# A minibinder for a bacterial DUF1993 protein

The target is a bacterial DUF1993 domain-containing protein. Its site comprises a loop bearing a tryptophan, a neighbouring loop with a leucine, and strands rich in aromatic residues, joined by a polar turn.

Target sequence: MSVSLDDAYVQTCLQILRALAGQLEKAEDHCKTAGVSPETLTEARLAPDMWPFAKQVFEAGHHSARAIEGVRAGLFGPELDPVPSDFPTLREQVAQSIATLEGVAPGELDAIADRDMRFEFKSHRMDFTVADFLLSFSLPNFFFHATTAYDLLRSQGVAIGKRDFLGQARGKA

Starting minibinder, 76 residues: MKKLSEEDKDELLTIAFRGMEFGPEAVEGEVDDHVKSAGLNKDNEESFDELIAKQPKALLTGSPKVIKRVRKLLKK

The two are predicted to dock like this:
């Protein structure tokens, strides 16, 4: 039995995004119980030159659900427009990303795995097959941003642990 | 004031983006090489400031060392 792109990419992103939705709930509850303004959390950064929490959460969706649209079109790129930083909007964005990924047919990505596509920003260009893009570019970026979001919440005192990041692993029954 | 060409604007923004993605150290040579090869100098400083003022916050946040490097080189 071989591993499909549905198993390797879609289901992996879903696992982490569902966990991220739970982290957003705990982060919002933390603001209420600790008397911290939501903006203190959603605008927090690990370093001055790193994106704030709200953008990190957005980027997890960008490198999962939006990457699906990108491989279908054969073209992907960065999203640099301003993103909202309120918890209700962040929850809705994660929910929409989950819904988009749940809508991917199981064999769909394997059927286009060998197609050429590209990542572009101005004169910066990277050429990929769909499979190589998803597994070697999008998925590592997805984890970078999802992990940064988790670490930001930890650094701000939110009571979460590795289980809140990992979510429900696909263990043998 | 000497205006940046559209090609120079595009390349400087591309380098800023790459500095954001790969780290500013990874593109330090690209900054230096472009400024030198394009003949950019202090007469371009105002045009560069105008370019940066128009950029999305996400790009500016992620590439402050690259932007600072360009400004430093233009002042030479």
């Amino acid at each position: 039995m071989s591993v499909s792109l549905d198993d390797a990419y879609v289901q992996t992103c879903l696992q982490i995004l569902r966990a991220l939705a739970g982290q957003l709930e705990k982060a919002e509850d933390h603001c209420k119980t600790a008397g911290v303004s939501p903006e203190t959390l959603t605008e927090a950064r690990l370093a001055p030159d790193m994106w704030p929490f709200a953008k990190q959460v957005f980027e997890a969706g960008h490198h999962s659900a939006r990457a699906i649209e990108g491989v279908r079109a054969g073209l992907f790129g960065p999203e640099l427009d301003p993103v909202p930083s309120d918890f209700p909007t962040l929850r809705e964005q994660v929910a929409q990303s989950i819904a988009t990924l749940e809508g991917v047919a199981p064999g769909e990505l394997d059927a286009i795995a060998d197609r050429d596509m590209r990542f572009e920003f101005k004169s910066h260009r990277m050429d990929f097959t769909v499979a190589d893009f998803l597994l070697s570019f999008s998925l590592p970026n997805f984890f970078f941003h999802a992990t940064t979001a988790y670490d930001l919440l930890r650094s701000q005192g939110v009571a979460i642990g590795k289980r809140d990041f990992l979510g429900q692993a696909r263990g043998k029954a | 004031m000497k205006k940046l060409s559209e090609e120079d604007k595009d390349e400087l923004l591309t380098i800023a983006f790459r500095g954001m993605e790969f780290g500013p150290e990874a593109v330090e040579g690209e900054v230096d090489d472009h400024v030198k090869s394009a003949g950019l100098n202090k007469d371009n400083e105002e045009s560069f400031d105008e370019l940066i003022a128009k950029q999305p916050k996400a790009l500016l946040t992620g590439s402050p060392k690259v932007i600072k490097r360009v400004r430093k080189l233009l002042k030479k």

Binder helix 1 lies along the target's strands (F119, F121, H124) and turn (K122, S123), while helix 4 meets the target's D49, W51 and L80. Each step makes one or more swaps in the parent, the best binder so far. All structures and outcomes here are predictions from a model, and none has been checked by experiment.

## Step 1: L to Q at position 13

Binder L13, in helix 1, rests against target K122. With glutamine, the design scores far below the parent, and the model cannot place it reliably. Leucine probably gives the lysine's hydrocarbon stem a nonpolar partner that an amide cannot replace.

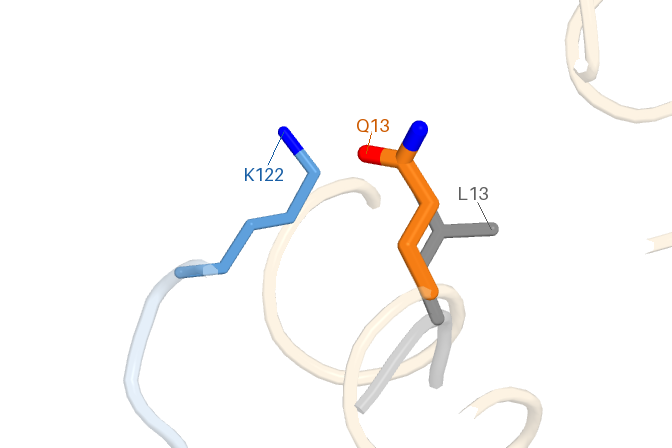
L to Q at position 13 beside target K122, with the old side chain gray, the new one orange and target residues blue. The close-ups each come from a single predicted structure, whose polar contacts are dashed; the discussion ignores those that don't recur across predictions.

## Step 2: T to M at position 61

Binder T61, in helix 4, touches target D49 and W51. The modelled interaction gets stronger, and this design becomes the parent. M61 keeps the contact with W51 and reaches target R45 and P52, suggesting that a long, flexible, nonpolar chain covers this loop better.

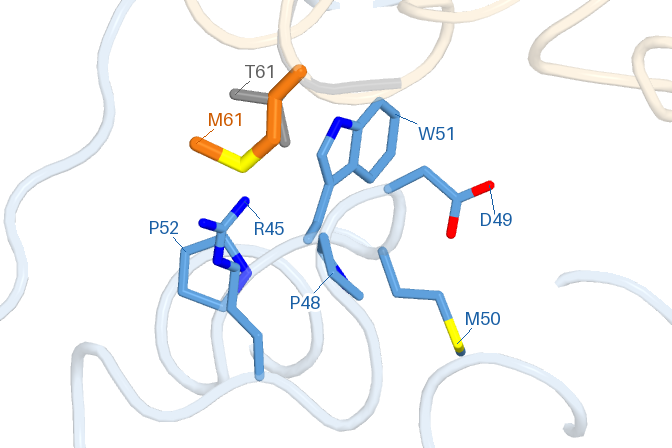
T to M at position 61, with target R45, D49, W51 and P52.

## Step 3: D to W at position 10

In helix 1, binder D10 forms a salt bridge with target K122. The swap is predicted to be strongly deleterious. No dependable binding mode emerges, perhaps because this parent cannot make up for the lost charge pair.

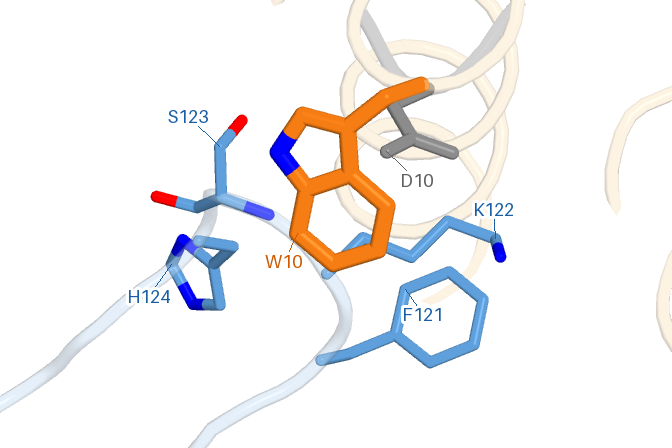
D to W at position 10, overlaid on the parent's pose near target K122 and S123.

## Step 4: T to Y at position 14, F to M at 17, E to Y at 21, M to N at 61

Binder T14 hydrogen bonds to target S123, F17 nestles among target P78, F119, F121 and H124, E21 grazes target F137, and M61 covers the tryptophan loop. The variant is predicted to bind far more weakly.

Y21 finds new partners, including target P78 and F119, but Y14 loses the bonds to S123, M17 keeps only the phenylalanines, and N61 merely skims its loop. These losses seem to outweigh the gain, though no single swap can be blamed.

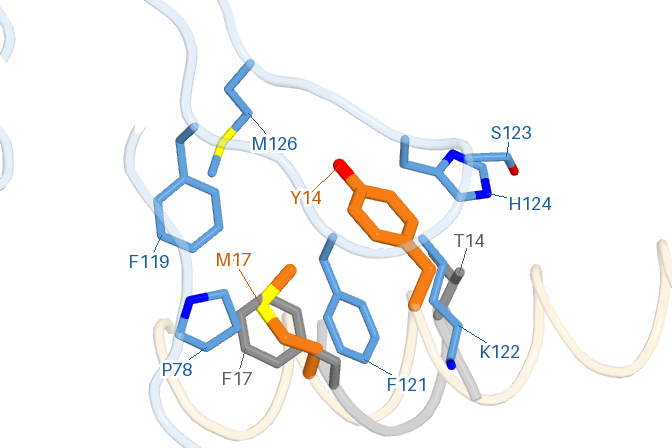
F to M at position 17 and T to Y at 14, with target F119, F121, S123 and H124.

## Step 5: A to E at position 58

Binder A58, in helix 4, sits against target W51 and L80, its backbone hydrogen bonded to W51. Glutamate makes the modelled interaction much weaker.

E58 retains these contacts and adds target K55 and the V83 backbone, so local contacts do not explain the result. Helix 1 loses its salt bridge to K122 and the contact of binder F22 with target H124, hinting that the larger residue shifts the binder.

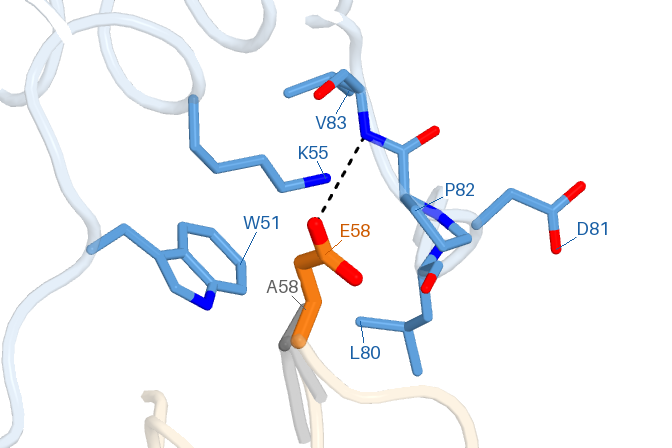
A to E at position 58, with target W51, K55, L80 and V83.

## Step 6: T to W at position 14

Binder T14 hydrogen bonds to both the backbone and side chain of target S123 and touches H124. Tryptophan scores far below it. The ring leans on target F121 and H124, but threonine's bonds vanish, as does the salt bridge to K122. A small hydroxyl-bearing residue appears to suit the turn better.

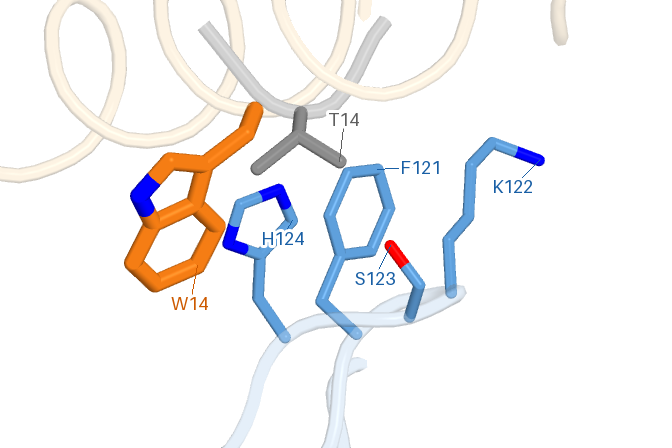
T to W at position 14, with target F121, S123 and H124.

## Step 7: D to E at position 8, A to L at 16, A to S at 58, M to T at 61

Binder D8 and A16 make no lasting target contact, whereas A58 and M61 both touch target W51. The combination is predicted to be neutral, and the parent stays. S58 adds a hydrogen bond to the backbone of target L80, and T61 one to target R45. These may offset the loss of methionine.

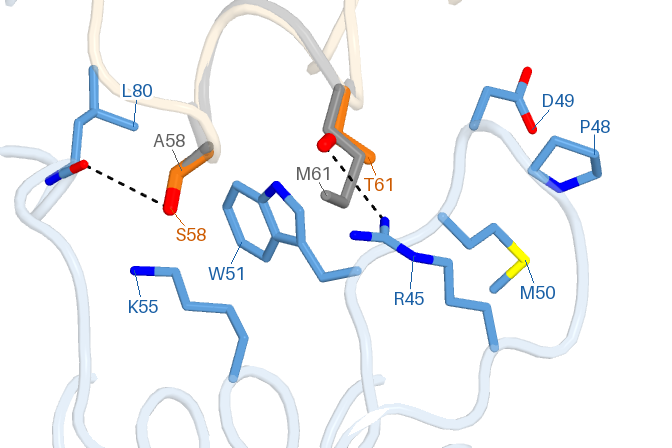
M to T at position 61 and A to S at 58, with target R45, W51 and L80.

## Step 8: E to L at position 11, R to I at 18, M to I at 61, G to P at 62

Binder E11 and R18 hydrogen bond to target S123 and H124 respectively; M61 covers the tryptophan loop, which G62 brushes. The modelled interaction becomes much weaker, and the binder's placement is uncertain. The nonpolar replacements cannot make those side-chain bonds, and proline may distort helix 4, but the effects cannot be separated.

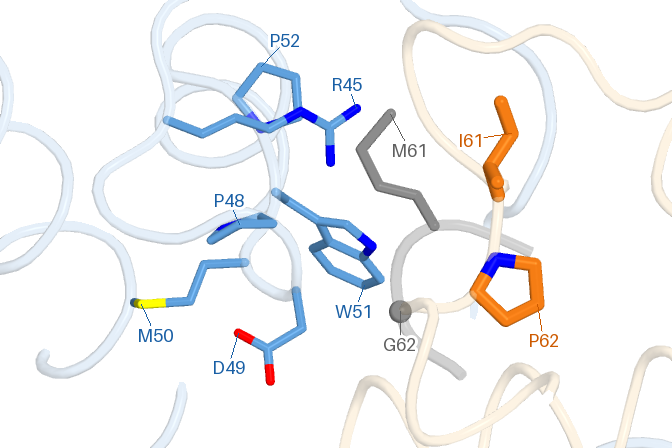
M to I at position 61 and G to P at 62, with target R45, D49 and W51.

## Step 9: D to S at position 10, E to S at 11, L to M at 13, E to V at 21

Binder D10 and L13 hold target K122, E11 bonds to target S123, and E21 lies at the edge of target F137. The variant scores below the parent. M13 still meets K122, but S10 hardly does, and S11 and V21 have no stable partners. Losing polar links to the turn is a plausible cause.

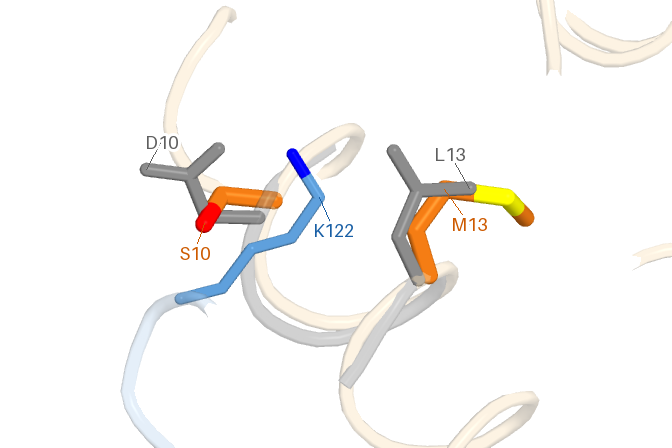
L to M at position 13 and D to S at 10, with target K122.

## Step 10: P to L at position 56

Binder P56, in the loop before helix 4, lies against target L80. Leucine is predicted to be highly deleterious, leaving no trustworthy model of the complex. Both residues are nonpolar, so proline's contribution may lie in shaping the loop.

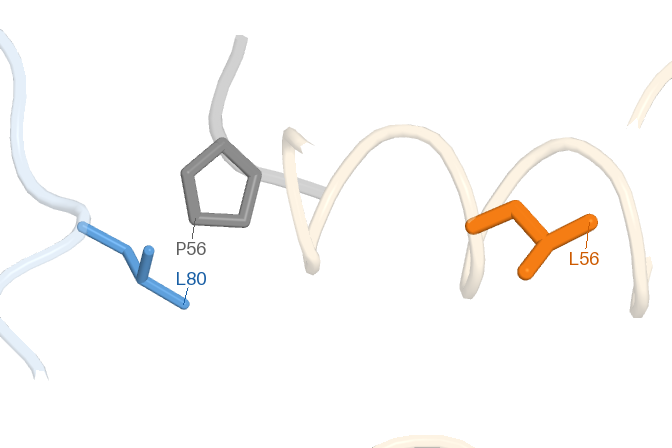
P to L at position 56, overlaid on the parent's pose beside target L80.

## Step 11: T to H at position 14, R to Q at 18, F to S at 22, A to H at 58

Binder T14, R18 and F22 all contact target H124, while A58 adjoins target W51 and L80. This design scores far below the parent and cannot be positioned with confidence. It may disturb both sides of the interface, loosening the hold on H124 and crowding W51.

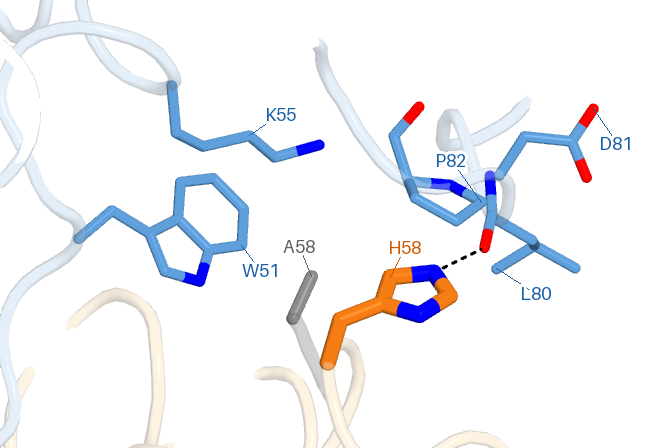
A to H at position 58, with target W51, K55 and L80.

## Step 12: P to M at position 64

Binder P64, in helix 4, touches target D49. The methionine variant is predicted to bind more tightly and becomes the parent. M64 spans target P48 and D49, and binder K65 gains a salt bridge to D49, although binder E11 loses its bond to S123. Wider coverage of the loop probably accounts for the gain.

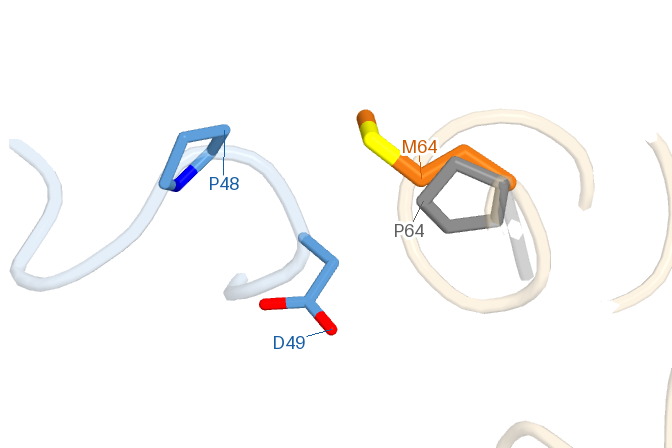
P to M at position 64, with target P48 and D49.

## Step 13: E to T at position 11

Binder E11 now only brushes target S123. Threonine scores level with the parent and is not kept. It has no persistent contact, but there is apparently little to lose here.

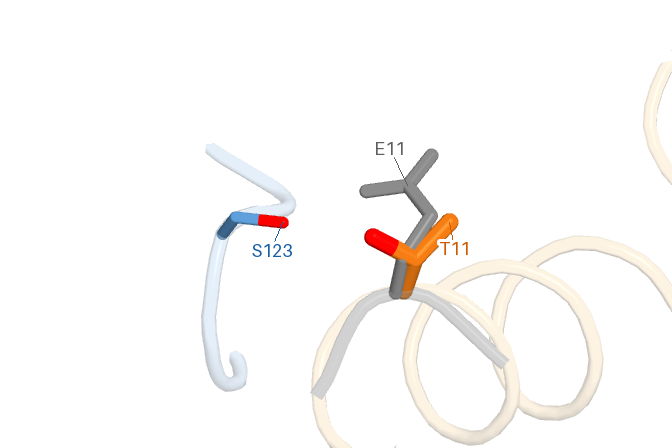
E to T at position 11, with target S123.

## Step 14: E to M at position 21

Binder E21, in helix 1, has only a glancing contact with target F137. The modelled interaction is essentially unchanged, so the parent stays. M21 settles against target F119, H124 and F137. Methionine generally suits aromatic neighbours, and the contacts do not explain the lack of benefit.

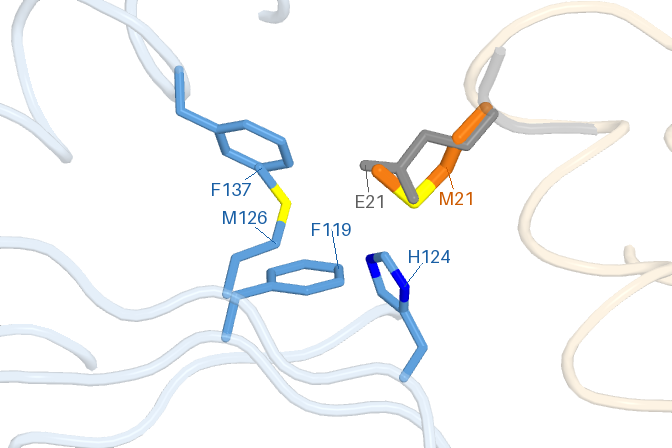
E to M at position 21, with target F119, H124 and F137.

## Step 15: D to A at position 10, T to Q at 14, A to L at 58, M to V at 64

In this parent, binder D10 only grazes the target's turn, T14 bonds to it, and A58 and M64 touch the tropophan-bearing loop at W51 and P48–D49 respectively. Predicted binding is far weaker, with no well-defined arrangement. Positions 14 and 58 are suspects, since large replacements there also fare badly alone.

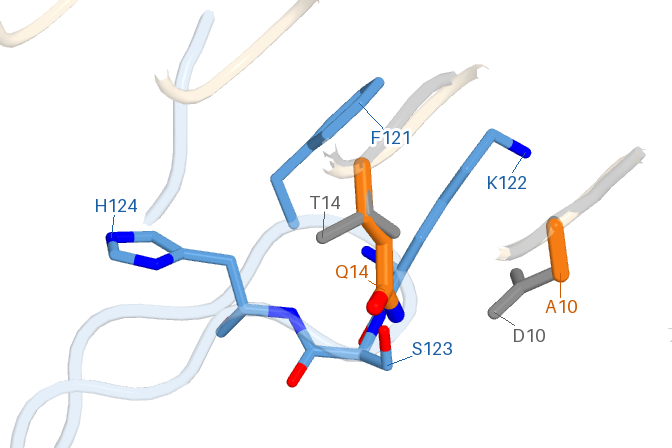
T to Q at position 14 and D to A at 10, overlaid on the parent's pose near target K122, S123 and H124.

## Step 16: D to W at position 10

This swap recurs in a parent where binder D10 lightly touches target K122 and S123. Again it is predicted to be strongly deleterious. W10 lies against K122, while distant binder M61 loses target P52. Accommodating the ring may tilt the binder, though these small changes hardly explain so large a drop.

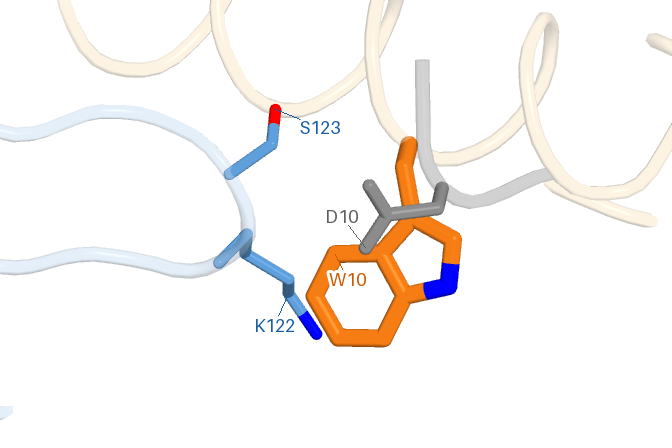
D to W at position 10, with target K122 and S123.

## Step 17: E to Q at position 21

Binder E21 scarcely reaches target F137. Glutamine is predicted to be neutral and is not carried forward. It touches F137 and hydrogen bonds to target H124; as with methionine, extra contact here seems insufficient alone.

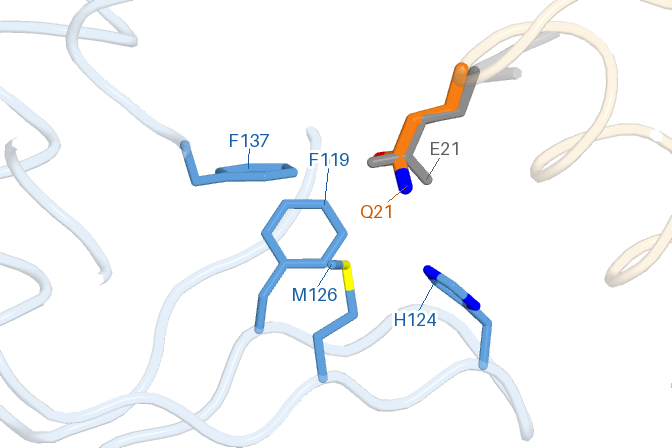
E to Q at position 21, with target H124 and F137.

## Step 18: D to W at position 10, E to M at 21, F to Y at 22, H to F at 34

Binder D10 and E21 skim the target's turn and F137 respectively, F22 touches target H124, and H34, in helix 2, has no regular target partner. Together the swaps score above the parent and are kept.

W10 rests on target K122 and hydrogen bonds to S123. Binder E11 regains its bond to S123, while T14 loses its bond to that side chain but retains the one to the backbone. M21 meets target F119, H124 and F137, Y22 stays on H124, and F34 remains outside the interface.

Since W10 alone is predicted to be deleterious and M21 neutral, the swaps may cooperate to reseat helix 1. Y22 and F34 are never tried alone, so credit cannot be assigned.

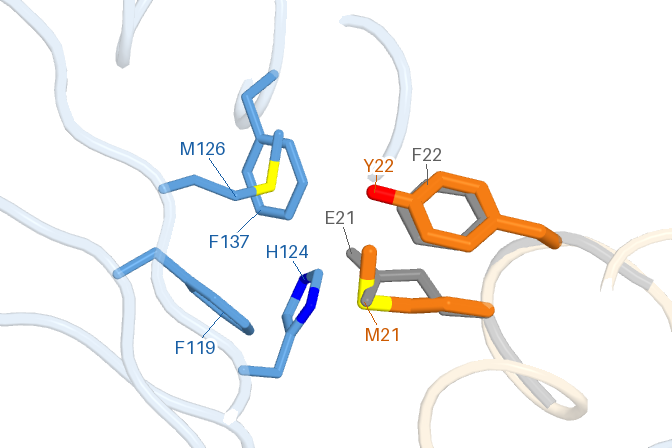
E to M at position 21 and F to Y at 22, with target F119, H124 and F137.

## The final design

The best design comes from step 18 and scores far above the start. It carries W10, M21, Y22, F34, M61 and M64, and its interface is modelled with confidence.

Final sequence: MKKLSEEDKWELLTIAFRGMMYGPEAVEGEVDDFVKSAGLNKDNEESFDELIAKQPKALLMGSMKVIKRVRKLLKK

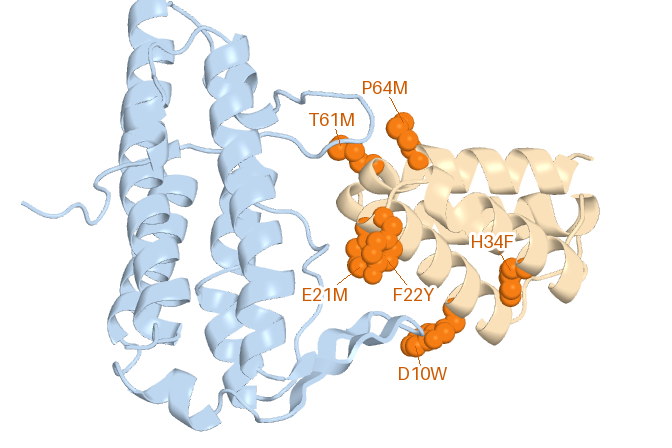
The final complex, with the target pale blue, the binder pale orange and side chains that differ from the start as orange spheres.

## What this target wants

Along the target's strands and turn, the predictions favor a nonpolar binder residue at 13 against K122 and threonine at 14 bonded to the S123 backbone. Binder F17 lies among the aromatic rings, while R18 and an aromatic residue at 22 meet target H124, though none is varied alone. Positions 11 and 21 are more tolerant, and tryptophan at 10 is favored only with its accompanying swaps.

Along the target's loops, the predictions favor binder proline at 56, a small residue at 58 beside W51 and L80, and methionines at 61 and 64. They argue against glutamine at 13, leucine at 56 and bulk at 14 or 58, even when a larger side chain adds contacts.